A binder to this site on a thioredoxin domain-containing protein from Pteridaceae faces a mixed surface. Acidic side chains lie beside hydrophobic ones on the helices, so covering the nonpolar groups risks burying charges without partners. All structures and binding outcomes described here are computed predictions, not assay results.

Target sequence: MGDQCFVNICESLAAWEQRIVEATSQSRLVVVDCMARWCGPCKYMRPHFDNLSRRYPHVLFLRVDIDQLRSLAIDMDIQGFPTFIFIKNGREIERLLGANKEELQQKVALHAQQMNHYSHALTSHHALS

Starting antibody Fv: VH: QVQLQQPGAELVKPGASVKLSCKASGYTSTNYLSHWVKQRPGRGLEWIGRINPGSGGTAYNEKFKSKATLTVDKPSSTAYMALSSLTSADSAVYYCARIPVVFSLASSYWGQGTTLTVSS VL: QAVVTQESALTTSPGETVTLTCRSSTGAVTADQGPNWVQEKPDHLFTGLIGGTSARMPGVPARFSGSLIGDKAALTITGGQTEDEAIYFCALRYNTAYVFGGGTKLTVL

Folding the sequences together gives this model.
Amino acid sequence: MGDQCFVNICESLAAWEQRIVEATSQSRLVVVDCMARWCGPCKYMRPHFDNLSRRYPHVLFLRVDIDQLRSLAIDMDIQGFPTFIFIKNGREIERLLGANKEELQQKVALHAQQMNHYSHALTSHHALS
Amino acid sequence: QVQLQQPGAELVKPGASVKLSCKASGYTSTNYLSHWVKQRPGRGLEWIGRINPGSGGTAYNEKFKSKATLTVDKPSSTAYMALSSLTSADSAVYYCARIPVVFSLASSYWGQGTTLTVSS
Amino acid sequence: QAVVTQESALTTSPGETVTLTCRSSTGAVTADQGPNWVQEKPDHLFTGLIGGTSARMPGVPARFSGSLIGDKAALTITGGQTEDEAIYFCALRYNTAYVFGGGTKLTVL
């Protein structure tokens, strides 16, 4: 396979918390694919989510199987599949329910734009020294 | 930054009920799980339960299911814990702790606690 | 009923490394139980230190680290400070519920 996917699969609460804390310390946007293996709409959205992870390498893309992490799904109030959750600075800033690839692409682009601006500002500040 | 306001003290009689509040300020667009913890001298901390303000869904320590009822009022960003049929064993400090849904219980914001005294 | 056990008290000195442990009555502590560490200082001041075994909460000094050691969760303070004198609670997740340990009183002399 010539293309690599940059989606990080969270298989434990430890992995989940580590990823969120690391992303928060780096001021990175996190986008979470909350899915179930039996879910047809989730399977439809998987390649679109994976493509977004390749297009936005500065954004952390996570995948959570809610049957494997049921307590996390309950705590996050996951009511349907797929659910896409946008997290910044340890806080959920947006949630999308359902298999709408255009809306997902729009929201990733929107929220990643703020992240790109921040990264550019830091690079410019460093270059001035 | 989230700040949690709890009443400092409550004095109630045995057999009564009390409703303890935990009001968050600085809360905007992020859902926070509201956890409640009991502390008695020499007995450490006991987790009572938690509530999701979005769904109203709760989880309780089995020990407290018949004692505590958790509710939330989202517009005021206030979580409540009602304790019923109070006895002297319910005298304790009760903390609310709010964490973003994406973090664990050990995360960030604890209130300073309400000291409940059950005395005749 | 699961019981979580911690040392009742430990003593250390400034600059020394100390490790606090957290044991589960149900068997070896696992990463999926998401060991949490919380510090209590005087006047009921609680601060979360470590979540998910090893994830340090924002603002927590780097001298605090979490891990699994053998069958236990561990909180290690590398180069302890006098202000680290406190009570340290661990909590383990069992399904949707948490169980706290009895707390370890750390004295820094």

Binder residues are marked HC (heavy chain) or LC (light chain), and unmarked residues belong to the target. Numbering is sequential along each chain. At the start, HC R50 and LC R93 form salt bridges with D75, CDR-H3 covers W16, I20 and M76, and CDR-L2 hydrogen-bonds to E17 and Q18.

## LC position 31

LC A31→G is predicted to leave binding about unchanged. Neither residue holds a steady target contact from this CDR-L1 position, although elsewhere HC N31 reaches E92 and LC R93 bonds to the S71 backbone. The starting design remains the parent sequence.

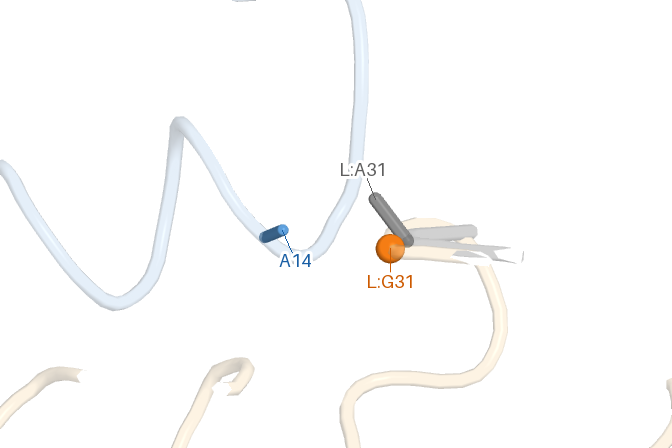
LC A31→G near A14, with the old side chain gray, the new one orange and the target blue. In every panel, a dashed line is a polar contact in that particular model; the discussion ignores those that don't recur across predictions.

## HC positions 101 and 103

In silico, HC V101→I/F103→L should raise affinity. In CDR-H3, HC I101 keeps the contact with M76, while HC L103 lies against E17 and I20, where phenylalanine touched I20, V21 and G90. HC V102 loses I20. The aliphatic pair may fit the helices better, though the two contributions are not separated. Both mutations are carried forward.

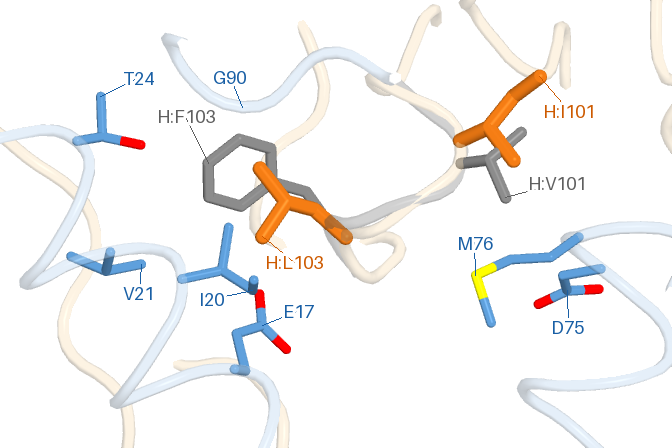
HC V101→I/F103→L with E17, I20, V21, M76 and G90.

## HC position 103 and LC position 52

After HC L103→A/LC G52→Y, the binder is expected to bind more loosely. Alanine gives up I20 and only grazes E17. In CDR-L2, tyrosine rests against L13 and E17, but the backbone hydrogen bond to E17 disappears. Either loss could be responsible, and neither mutation is kept.

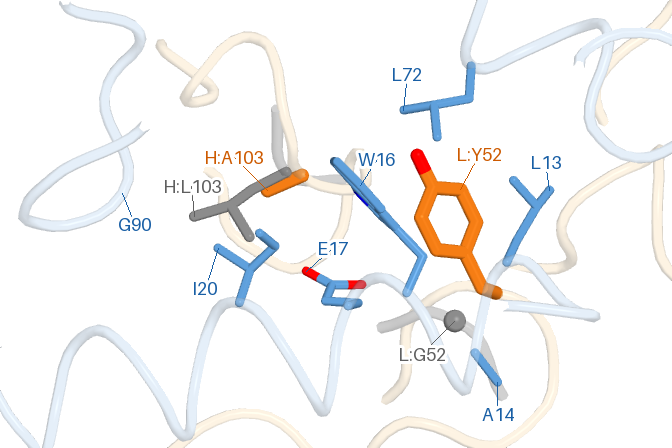
HC L103→A/LC G52→Y with L13, E17 and I20.

## HC position 33

The HC L33→F mutant is predicted to bind more avidly than the parent sequence. This CDR-H1 position contacts D75 before and after, and a flat ring may cover the salt-bridged aspartate better. Elsewhere, LC P58 gains V21 and HC V102 stops packing against W16. The phenylalanine is retained.

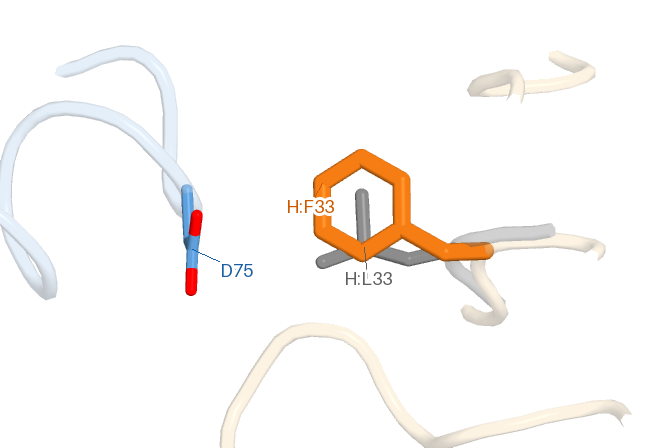
HC L33→F beside D75.

## LC positions 95 and 96

With LC N95→D/T96→V, computed affinity stays about where it was. These CDR-L3 residues only skim S71 and I74 in either form, probably too lightly for a new charge or a lost hydroxyl to matter. The parent sequence stands.

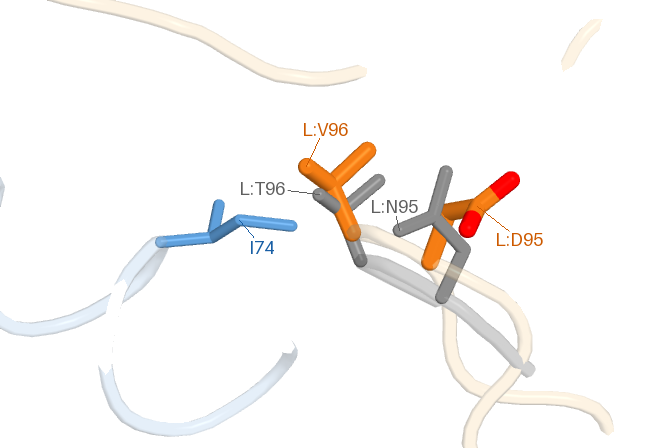
LC N95→D/T96→V beside I74.

## HC position 101 and LC position 52

Upon HC I101→F/LC G52→D, the complex is predicted to form far less readily. Phenylalanine loses M76 and scarcely reaches D75. Aspartate meets L13 and E17, but forfeits the backbone hydrogen bond that glycine now makes with A14 and brings a negative charge close to E17. Lost packing and repulsion are both plausible causes, and the pair is discarded.

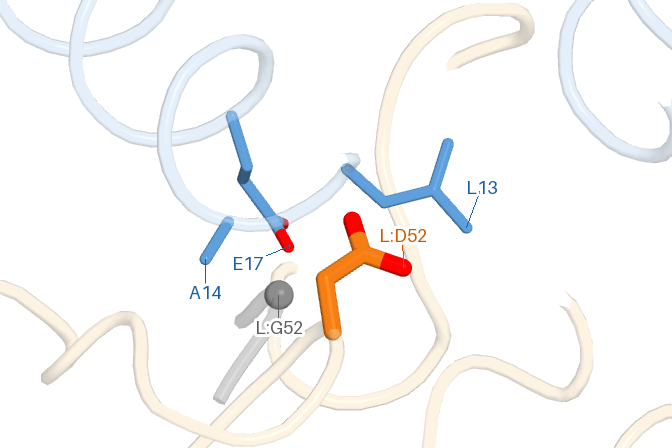
LC G52→D with L13, A14 and E17.

## LC position 51

LC G51→Y merits a look because it greatly impairs modelled binding. This framework glycine only brushes E17, whereas tyrosine lies against E17 and V21. Its bulk appears to displace its neighbours: LC G52 loses its bond to A14, LC M57 leaves E17, and LC P58 leaves V21. Glycine stays.

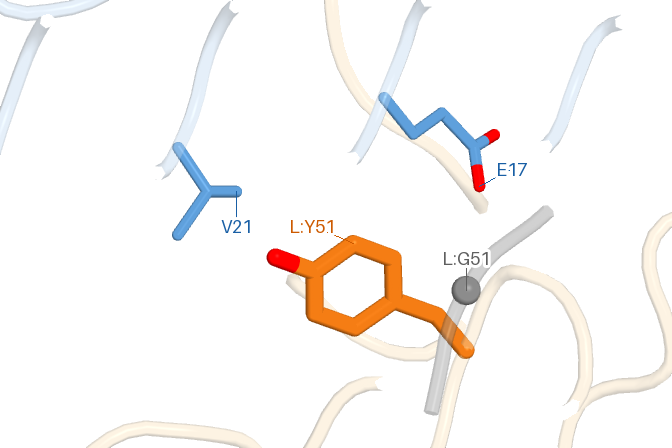
LC G51→Y with E17 and V21.

## HC position 27 and LC position 58

In silico, HC Y27→R/LC P58→I should lower affinity. The CDR-H1 tyrosine rests against R91, while arginine makes no lasting contact, perhaps because the charges repel. In CDR-L2, isoleucine trades proline's packing against V21 for a faint touch on S25. HC S104 also loses its backbone bond to E17, and LC R93 leaves S71. Both mutations are dropped.

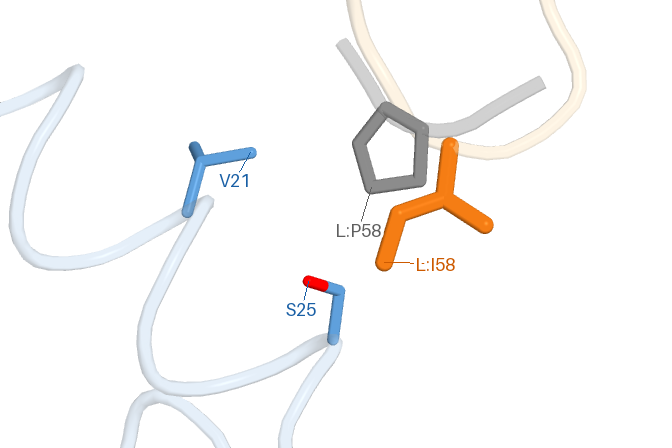
LC P58→I with V21 and S25.

## HC position 32 and LC position 95

After HC Y32→E/LC N95→D, the binder is expected to bind much as before. Glutamate gives a previously unengaged CDR-H1 position a salt bridge with R91, while LC D95 remains marginal to S71 and I74. Losses of LC contacts with A14, E17 and V21 may offset the bridge. The parent sequence is unchanged.

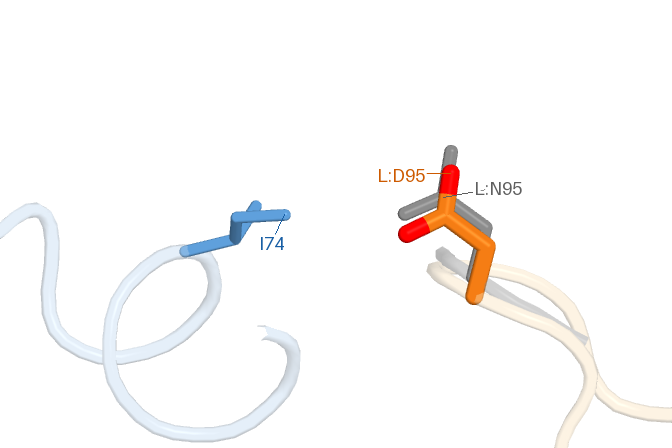
LC N95→D beside I74.

## HC positions 99 and 101

The HC I99→V/I101→V mutant is predicted to bind about as the parent sequence does. HC position 99 has no stable target contact either way, and HC V101 still reaches M76, although HC V102 loses G90. This tolerance hints, without proving, that HC F103→L supplied the earlier CDR-H3 gain. Both isoleucines stay.

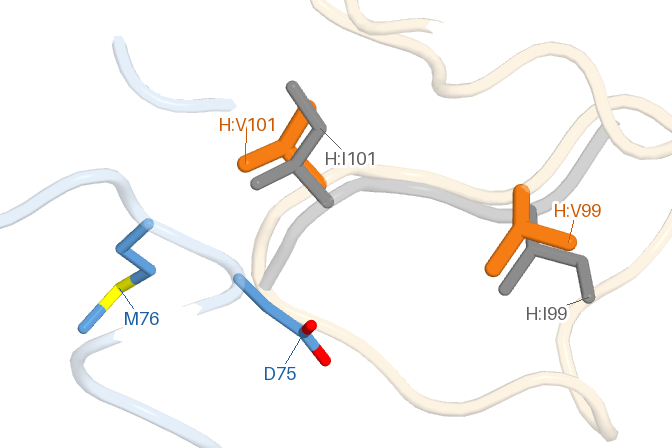
HC I99→V/I101→V with D75 and M76.

## LC positions 31 and 32

With LC A31→G/D32→N, predicted affinity rises sharply. Both CDR-L1 positions previously only grazed the target. Now LC G31 makes a backbone-to-backbone hydrogen bond with A14, and LC N32 packs against S12 and bonds to the L13 backbone. CDR-L2 exchanges its bond to A14 for bonds to Q18.

Removing a methyl group and a negative charge may let the loop approach the start of the helix. Glycine alone was neutral in the starting design, which suggests that asparagine, or the combination, matters. Both mutations enter the parent sequence.

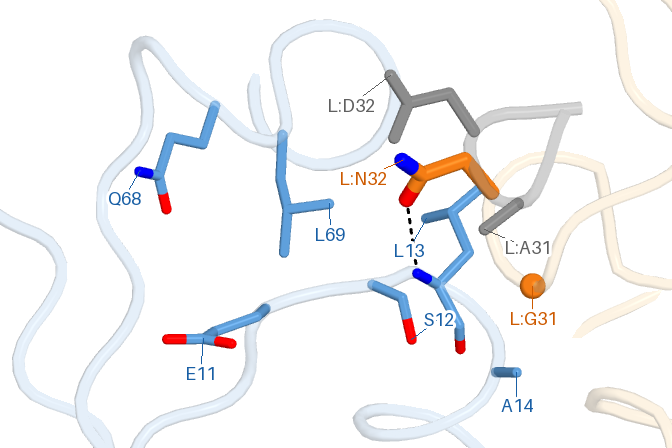
LC A31→G/D32→N with S12, L13 and A14.

## LC positions 32 and 52

Upon LC N32→M/G52→Y, the modelled complex forms less readily. Methionine cannot donate asparagine's side-chain hydrogen bond and holds no steady contact. Tyrosine covers L13, A14 and E17 in place of backbone bonds to E17 and Q18. The binder shifts on the target and LC G31 loses A14, which new HC bonds to E17 apparently fail to repay. Neither mutation is kept.

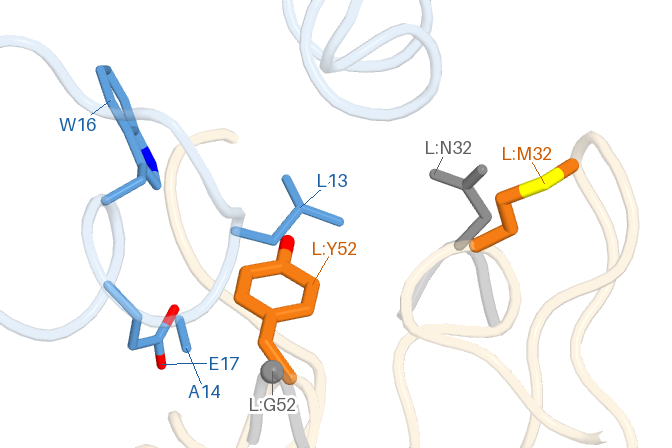
LC N32→M/G52→Y with L13, A14 and E17, the old binder superimposed on the new pose.

## HC position 103 and LC position 95

HC L103→I/LC N95→D is of interest because it is predicted to impair binding severely. Isoleucine keeps I20 but loses E17, and LC G52 and LC S54 lose their bonds to Q18. LC D95 stays peripheral, as in the two neutral mutants that carried it. Suspicion therefore falls on isoleucine's branching near the backbone, although that mutation is not tested alone. The parent sequence stands.

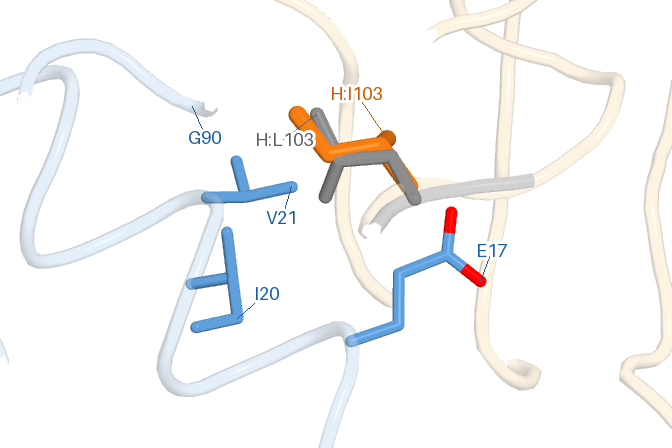
HC L103→I with E17, I20, V21 and G90.

## HC position 103 and LC position 52 revisited

In silico, HC L103→G/LC G52→R should lower affinity greatly. Glycine removes the packing against E17 and I20. Arginine contacts L13 and forms salt bridges with E17 and D75, but the position's backbone bonds to E17 and Q18 vanish, as does the bond from LC G31 to A14. The new charge pairs seem unable to compensate, and the mutant is set aside.

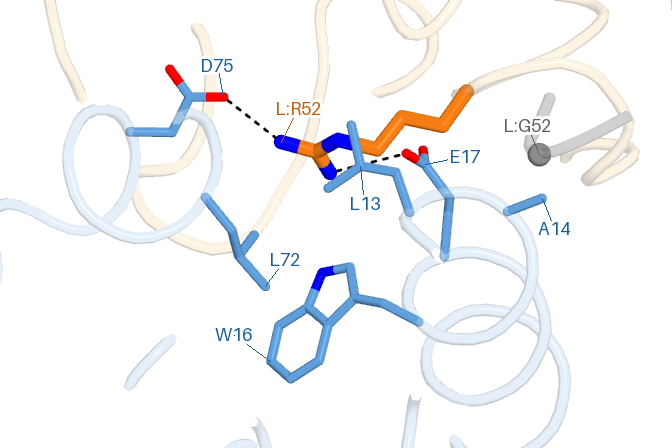
LC G52→R with L13, E17 and D75.

## HC positions 32 and 55

After HC Y32→D/S55→W, the binder is expected to bind about as before. Aspartate turns a slight touch on R91 into a salt bridge. In CDR-H2, tryptophan packs against and hydrogen-bonds to D77, which serine hardly reached. These added contacts do not explain the flat outcome, and neither mutation is adopted.

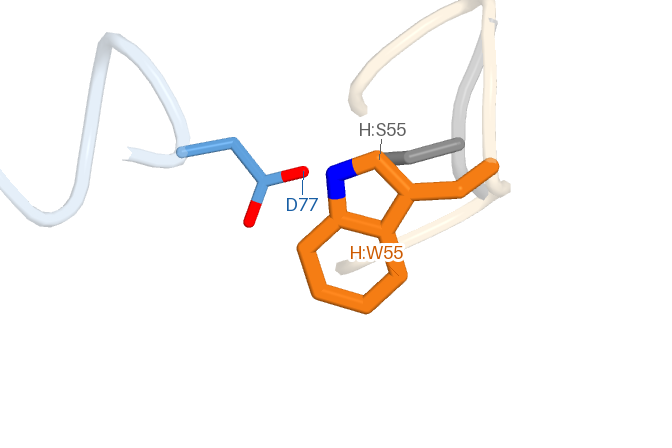
HC S55→W beside D77.

## What the target favors

The best design carries HC L33→F/V101→I/F103→L and LC A31→G/D32→N. Its interface is confidently modelled, and it is predicted to bind far better than the starting Fv.

Final sequence: VH: QVQLQQPGAELVKPGASVKLSCKASGYTSTNYFSHWVKQRPGRGLEWIGRINPGSGGTAYNEKFKSKATLTVDKPSSTAYMALSSLTSADSAVYYCARIPIVLSLASSYWGQGTTLTVSS VL: QAVVTQESALTTSPGETVTLTCRSSTGAVTGNQGPNWVQEKPDHLFTGLIGGTSARMPGVPARFSGSLIGDKAALTITGGQTEDEAIYFCALRYNTAYVFGGGTKLTVL

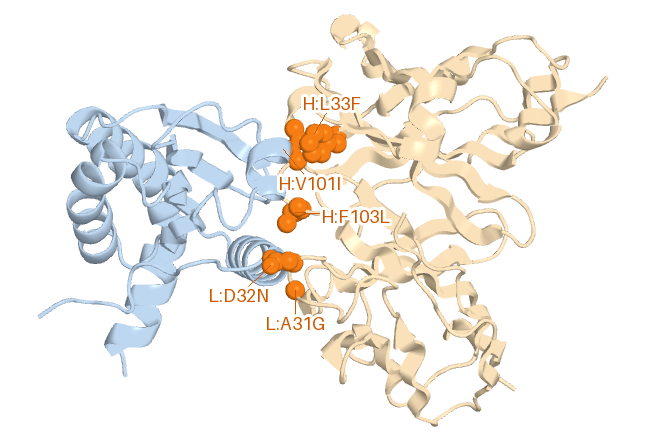
The final complex, with the target pale blue, the binder pale orange and side chains that differ from the start as orange spheres.

The predictions favor an aliphatic CDR-H3: isoleucine or valine at HC 101 against M76, HC V102 against M76, I87 and G90, and leucine at HC 103 against E17 and I20. D75 is paired with HC R50 and LC R93, neither of which was varied, and is better served by phenylalanine than leucine at HC 33. Along S12 to Q18, the models prefer small or neutral polar residues that permit close hydrogen bonding, namely LC G31, LC N32, LC G52, LC S54 and HC S104.

The predictions disfavor bulk at LC 51. Every mutant replacing LC G52 or HC L103 also fares worse, though always with a second mutation present. Added salt bridges to R91 bring no evident net benefit, so the models favor preserving close packing and backbone hydrogen bonds over adding charge pairs.